# Nanobody mutations at a helix and loop site on arsenate reductase

The target is arsenate reductase, an enzyme that reduces arsenate to arsenite, and the binder is a nanobody. All structures and binding outcomes here come from computed models of the complex and assessments of their interfaces, with nothing measured.

Target sequence: MNSPGDTMKTPPHVLFVCVKNGGKSQMAAGLMNNIAGDSVDVASGGTKPGTSLNQLSVDSLAELGIDISEGSPKPVTPADLEAADVVVTLGREAKVHAPDGTRLETWDTDEPSERGIDGIERMRLVRDDISERVKDLLSRLQS

Starting nanobody: EVQLVESGGGVVQPGGSLRLSCVASRIILRLHNIAWYRQTPGNQRDWLATINWKDVLFYADSVKGRFTVSRDNAKNTVYLQMNSLRPEDTALYYCRDQWLGYWGQGTLVTVSS

Structure prediction before any mutation:
């Protein structure tokens, strides 16, 4: 039984969406889950899911001590959208119709390949961009 | 302010061992993901290993089997045990708080015959 000072409440539900759900949305979910733990319910999905995780995304998060390797791409569903308090799309290509009352944010995340950066270096920059946006969203959810 | 301080560097023969320490002030290292990096002159810092807050261990392929990261919560310290050292391991070694992004000042390891 919790003490009188317990301020626990139902955690907000955040849904991260990208096209394939093998990279950006999996990284965002992994980052938020690592940072926020039980204070947020986090899920991810794809508008056109791929078949496997992007290994560079897995490797870049491993550097931060975050293991997403057991995840897999999956479609975003109407039930996912209904359950979410916040839906975040990553990149300009992922489009969803959020139900009334659901906050929808679009993150136009950095794309270092447009300036000639590829491989793990690209993925680290993408990861770090997403990490800052995740931290910002968390601060807004917890204020 | 958060400070991370590395120590334990020095000069060692090839095949030797060293243990580096990372001690923190104003954070509880048990609750953070802590990583080790190294840097040679003119190059980016290379990631080596991370211990996360659940004591899960992650290693770069270049050091698997030779380096071991561990934590002593009573001393608020993270260690890097380096075995079978090679001249290529000569570098300035840093610890980093992977959540806050803070770096230590570094400790120099020189492996020379």

The site combines helical surface around target L31, N34, I35, S131 and K135 with a helix end, A62 to L64, that leads into the loop G65 to D67. Numbering runs sequentially along each chain and follows no antibody scheme. Each round mutates the parent, the best nanobody so far.

Round 1. V56K changes a CDR2 valine with no steady target contact, and W99V replaces a CDR3 tryptophan resting against target I35 and K135. Predicted affinity increases, and both mutations carry forward. K56 forms a salt bridge with target D67, while V99 only grazes target N34 and K135. The new charge pair probably outweighs the lost packing, though neither mutation is tested alone.

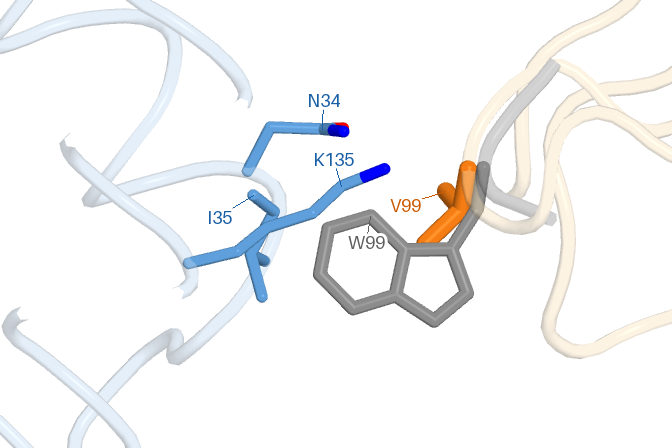
W99V beside target N34, I35 and K135, with the old side chain gray, the new one orange and target residues blue. Only one of the repeated predictions is pictured each time, with dashes for its possible hydrogen bonds; the description keeps to bonds found in a majority of the models.

Round 2. N33W and Q98F replace two amides with aromatics. N33, in CDR1, hydrogen-bonds to target N34 and the L64 backbone; Q98, in CDR3, bonds to the target's E63 backbone and touches L64. The modelled interaction gets much weaker, and the parent stays. No reliable pose emerges, so lost hydrogen bonds or crowding at position 33 are only possible explanations.

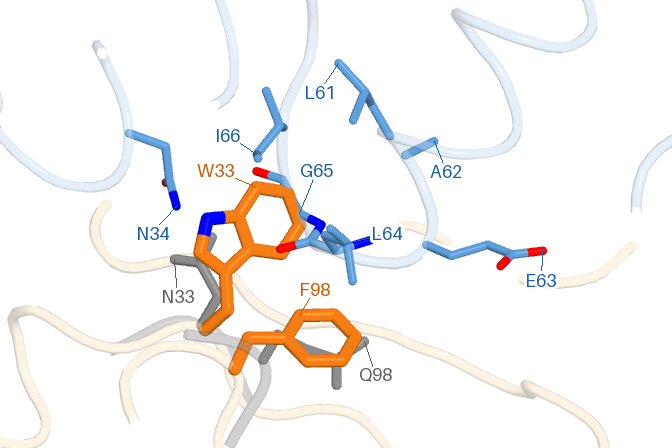
N33W and Q98F overlaid on the parent's pose, near target N34 and L61 to I66.

Round 3. N52M and W53T alter CDR2, where N52 lies against target G65 and hydrogen-bonds to its backbone, and W53 brushes target N34. Predicted affinity decreases sharply, and the variant cannot be placed with confidence. Methionine cannot reproduce the amide's hydrogen bonding, which may matter more than the tryptophan's marginal contact.

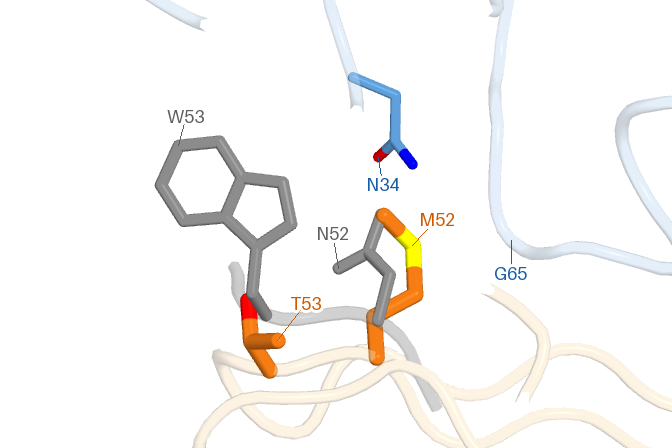
N52M and W53T with target N34 and G65.

Round 4. F58Y adds a hydroxyl to the CDR2 ring covering target A62, G65 and D67, while R96F replaces a CDR3 arginine that skims target L64. The result is a far weaker modelled interaction with no dependable pose. The hydroxyl may fit poorly, or the arginine may help shape CDR3.

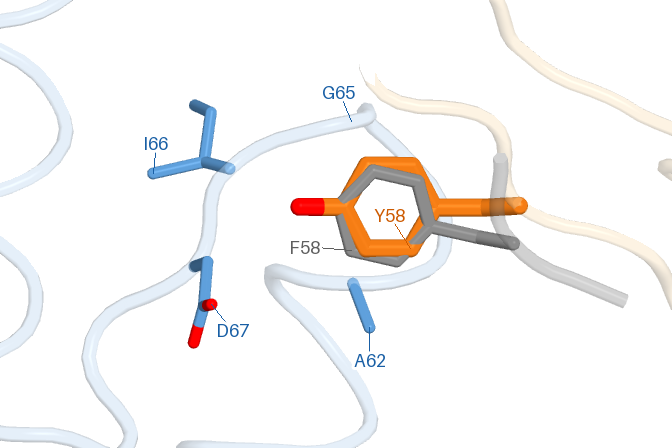
F58Y beside target A62, G65, I66 and D67.

Round 5. F58Q exchanges that same ring for an amide, and V99H changes the valine lightly touching target N34 and K135. Predicted affinity falls steeply, leaving the binding geometry uncertain. A flexible, polar glutamine plausibly covers the target loop less well than phenylalanine, although the histidine may contribute.

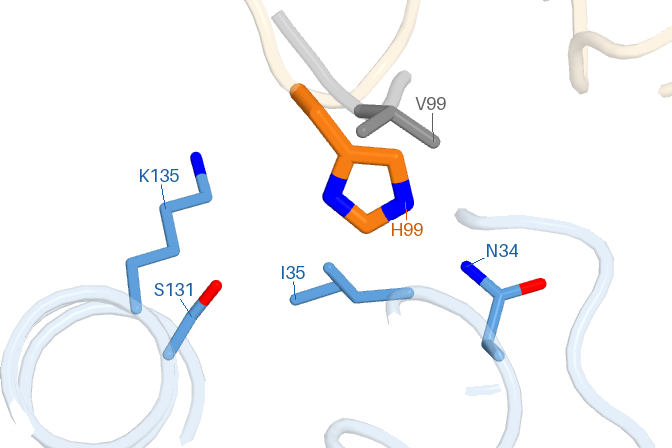
V99H overlaid on the parent's pose, near target N34, I35, S131 and K135.

Round 6. Q98Y and V99Q change CDR3 neighbours, the first contacting target E63 and L64, the second just reaching target N34 and K135. The modelled interaction becomes much weaker, so neither is kept. With no trustworthy pose, contacts cannot show whether one mutation or the combination is responsible.

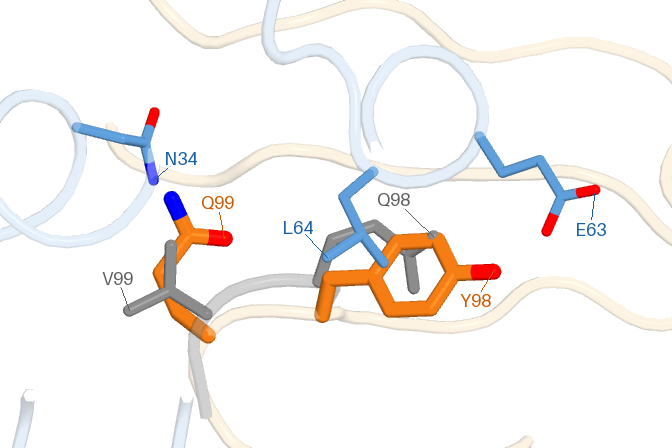
Q98Y and V99Q with target N34, E63 and L64.

Round 7. K56R swaps the positive residue paired with target D67, and Q98N shortens the amide that meets target E63 and L64. Predicted affinity decreases. Yet R56 keeps the salt bridge, and N98 keeps both the backbone hydrogen bond and the packing, so the contacts do not explain the loss.

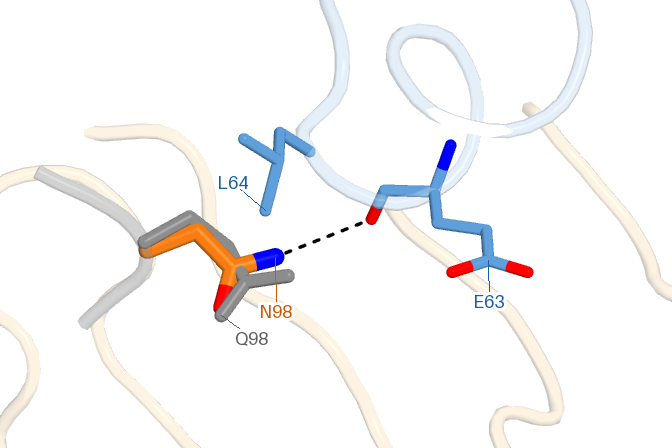
Q98N beside target E63 and L64.

Round 8. W53M and F58H replace two CDR2 aromatics, one at the fringe of target N34 and the other over target A62, G65 and D67. A large decrease in predicted affinity follows, without a credible pose. Histidine is smaller and more polar than phenylalanine, so a ring alone may not suffice at position 58, though W53M could share the blame.

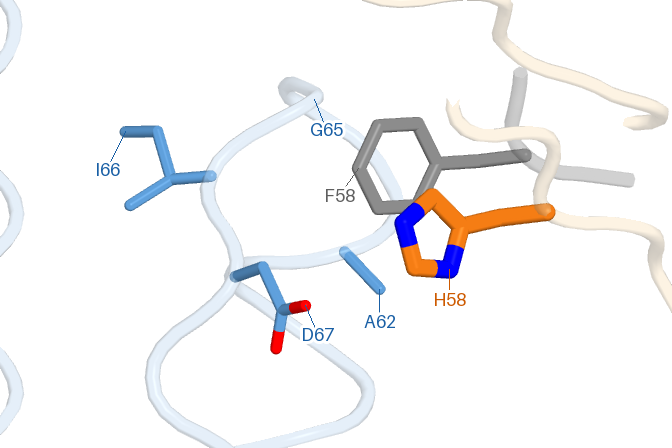
F58H with target A62, G65, I66 and D67.

Round 9. N33T changes the asparagine bonded to target N34 and L64, and F58L puts an aliphatic side chain where the ring meets target A62, G65 and D67. The modelled interaction weakens greatly, and its geometry is unresolved. Threonine may not reach the asparagine's partners, and leucine lacks a flat face to lay against the loop.

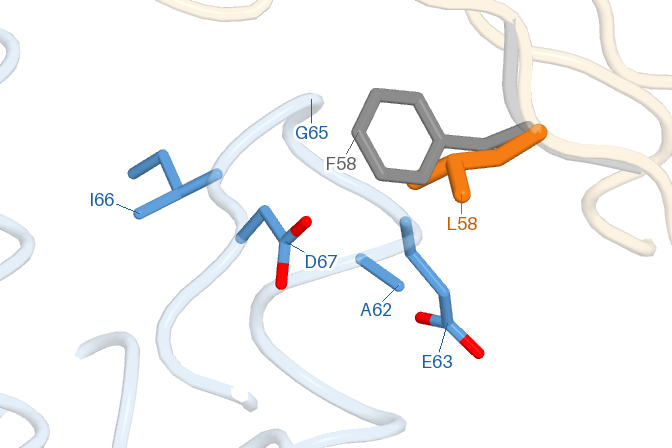
F58L overlaid on the parent's pose, near target A62, G65 and D67.

Round 10. N33L and N52F substitute hydrophobic residues for the asparagines bonded to the target backbone at L64 and G65, respectively. Predicted affinity drops far below the parent's, and no pose is convincing. A likely cost is covering polar backbone groups without offering them hydrogen-bond partners.

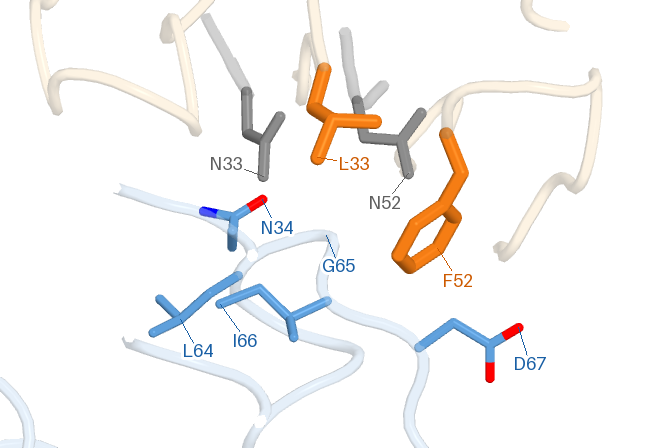
N52F and N33L beside target N34 and L64 to D67.

Round 11. I28P alters a CDR1 residue with no persistent target contact, and Q98H replaces the glutamine bonded to the target's E63 backbone. The modelled interaction gets weaker, and the parent from round 1 remains. H98 still touches target L64 but trades the E63 bond for one to S131, while nanobody N33 gains contact with target G65. The trade may be unfavorable, or P28, still off the interface, may strain CDR1.

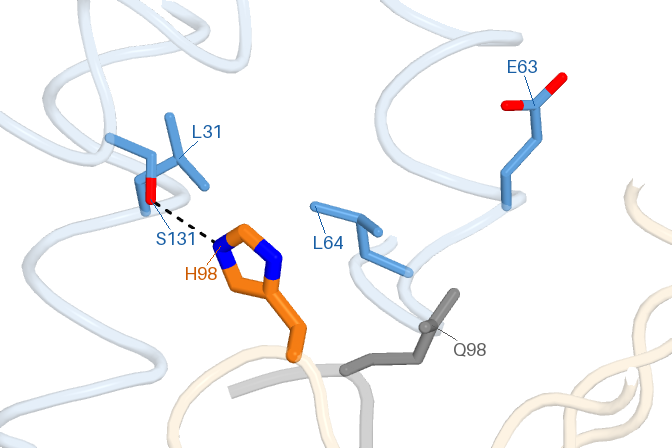
Q98H with target L31, E63, L64 and S131.

Round 12. W53S shrinks the tryptophan grazing target N34, and Q98Y replaces the glutamine at target E63 and L64. Predicted affinity increases, making this variant the parent. S53 has no steady contact, but Y98 nestles against target L31, I35, L64 and I66, hydrogen-bonding to N34 and, through backbone, to K135. Nanobody N33 also gains a bond to the target's G65 backbone. Filling the hydrophobic patch probably repays the lost E63 bond. Round 6 also included Q98Y, so the accompanying mutation evidently matters.

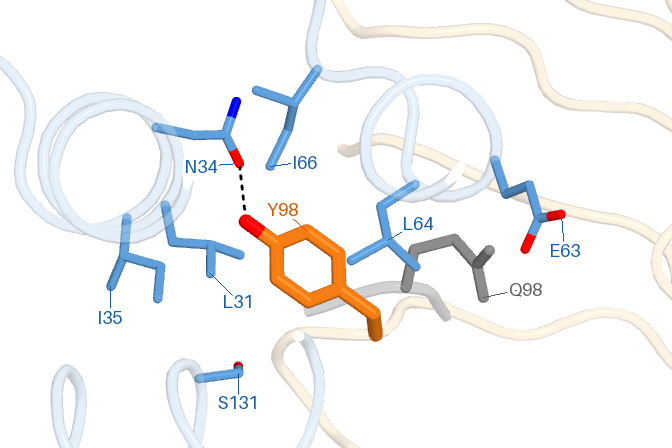
Q98Y among target L31, N34, I35, L64 and I66.

Round 13. N33L replaces the amide now bonded to the target backbone at L64 and G65, and F58V shrinks the side chain over target A62, G65 and D67. The modelled interaction is much weaker, with no reliable placement. Leucine cannot make those side-chain hydrogen bonds, and valine probably covers too little of the loop.

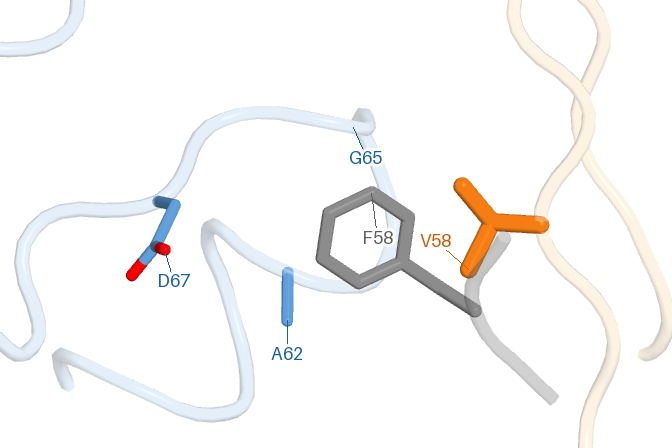
F58V beside target A62, G65 and D67.

Round 14. H32Y changes a CDR1 residue with no regular target contact. V99W returns the starting tryptophan to a position that currently makes only a backbone hydrogen bond with target K135. The modelled interaction gets stronger, and both mutations join the parent. W99 lies against target L31, I35, S131 and K135 and hydrogen-bonds to N34, while nanobody Y98 gains a bond to target S131. Since Y32 stays off the interface, the broad indole ring is the likelier cause.

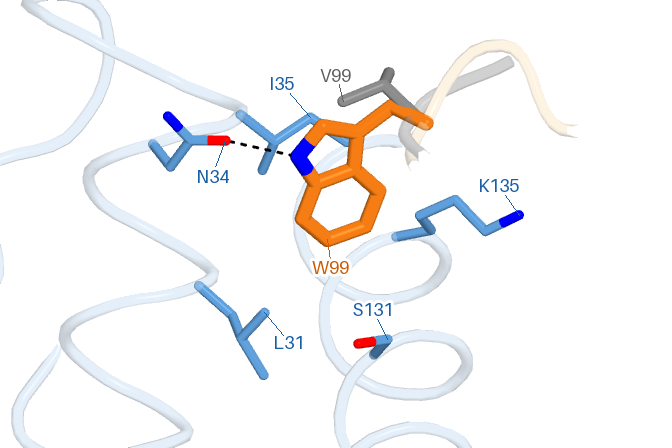
V99W among target L31, N34, I35, S131 and K135.

Round 15. N52L changes the asparagine bonded to the target's G65 backbone, and K56H changes the lysine paired with target D67. Predicted affinity decreases greatly, and the pose is uncertain. Leucine has no polar side-chain group and histidine is mostly uncharged at neutral pH, so both links are probably lost.

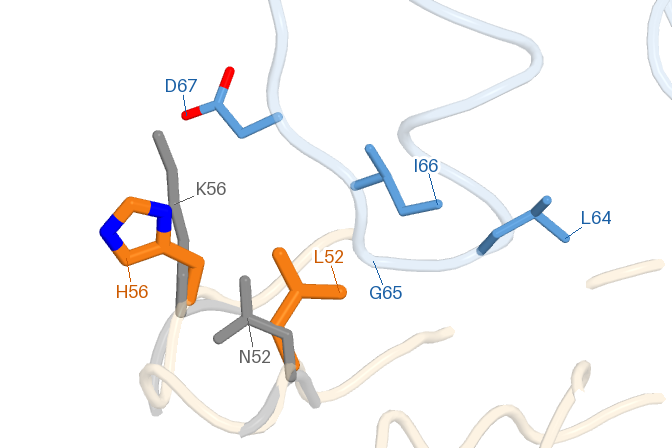
N52L and K56H overlaid on the parent's pose, near target L64 to D67.

Round 16. A35Y enlarges a CDR1 alanine that scarcely meets target E63. T50F replaces a CDR2 threonine that hydrogen-bonds to the target's E63 backbone and sits against G65. The modelled interaction gets far weaker, yielding no dependable pose. Rings may not fit this close to the target backbone, and phenylalanine lacks threonine's hydroxyl.

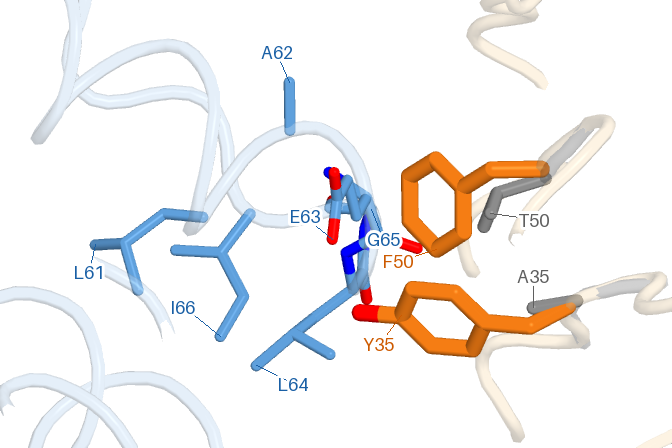
T50F and A35Y overlaid on the parent's pose, near target L61 to I66.

Round 17. N33H and T50H replace two residues that together hydrogen-bond along the target backbone from E63 to G65. Predicted affinity falls sharply, and the complex has no well-defined arrangement. Histidine can form hydrogen bonds, which suggests that size and geometry matter here as well as polarity.

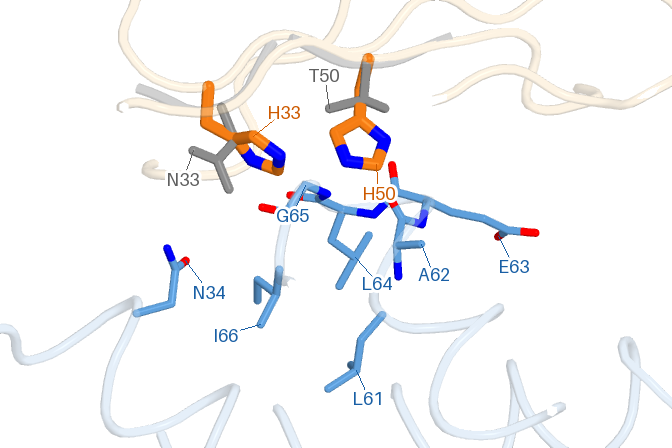
N33H and T50H overlaid on the parent's pose, near target N34 and L61 to I66.

Round 18. T50Y enlarges the threonine at target E63 and G65, and W99G removes the side chain spanning target L31, I35, S131 and K135. The modelled interaction weakens greatly, with no trustworthy pose, and the parent stays. Tyrosine probably holds its hydroxyl too far out to mimic threonine, while glycine would leave the helical patch exposed.

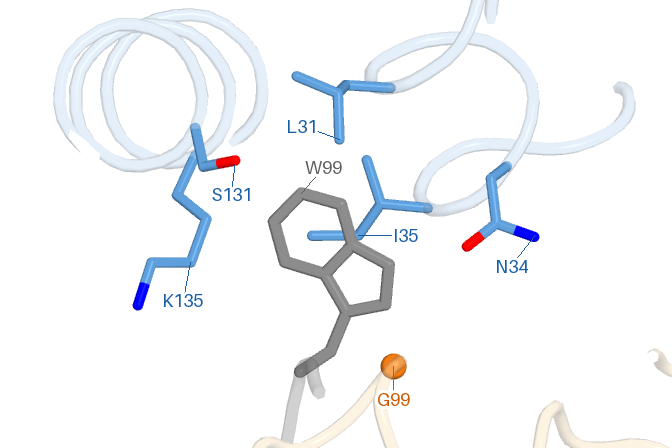
W99G overlaid on the parent's pose, near target L31, N34, I35, S131 and K135.

The best design overall comes from round 14. It differs from the start by H32Y, W53S, V56K and Q98Y, with much higher predicted affinity and a confidently modelled interface.

Final nanobody: EVQLVESGGGVVQPGGSLRLSCVASRIILRLYNIAWYRQTPGNQRDWLATINSKDKLFYADSVKGRFTVSRDNAKNTVYLQMNSLRPEDTALYYCRDYWLGYWGQGTLVTVSS

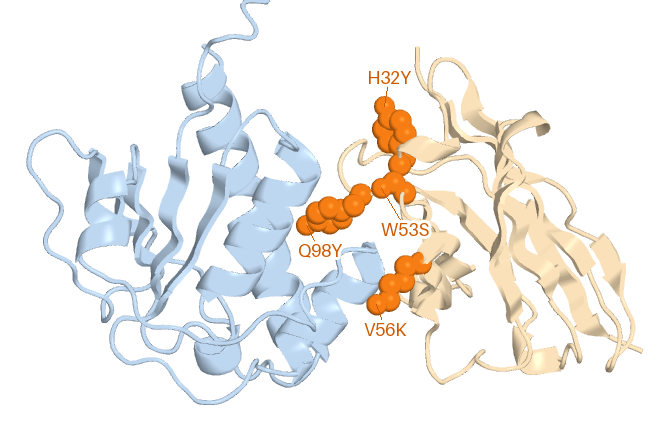
The final complex, with the target pale blue, the nanobody pale orange and side chains that differ from the start as orange spheres.

Along the target backbone from E63 to G65, the predictions favor small hydrogen-bonding side chains: nanobody N33, T50 and N52, supported by framework W47 at target E63. Beside them, they favor phenylalanine at nanobody position 58 to cover the loop and lysine at 56 to pair with target D67.

Against the helices, they favor large aromatics with polar groups in CDR3. In the final model, Y98 contacts target L64, D128 and S131, hydrogen-bonding to the latter two, while W99 covers target L31, I35, S131 and K135 and bonds to N34. Nanobody Y32 and S53 make no steady contact.

The predictions argue against bulky or nonpolar replacements at nanobody positions 33, 50 and 52, and against replacing F58, as every variant altered there has far lower predicted affinity. Because all mutations come in pairs, these preferences for individual positions remain inferences.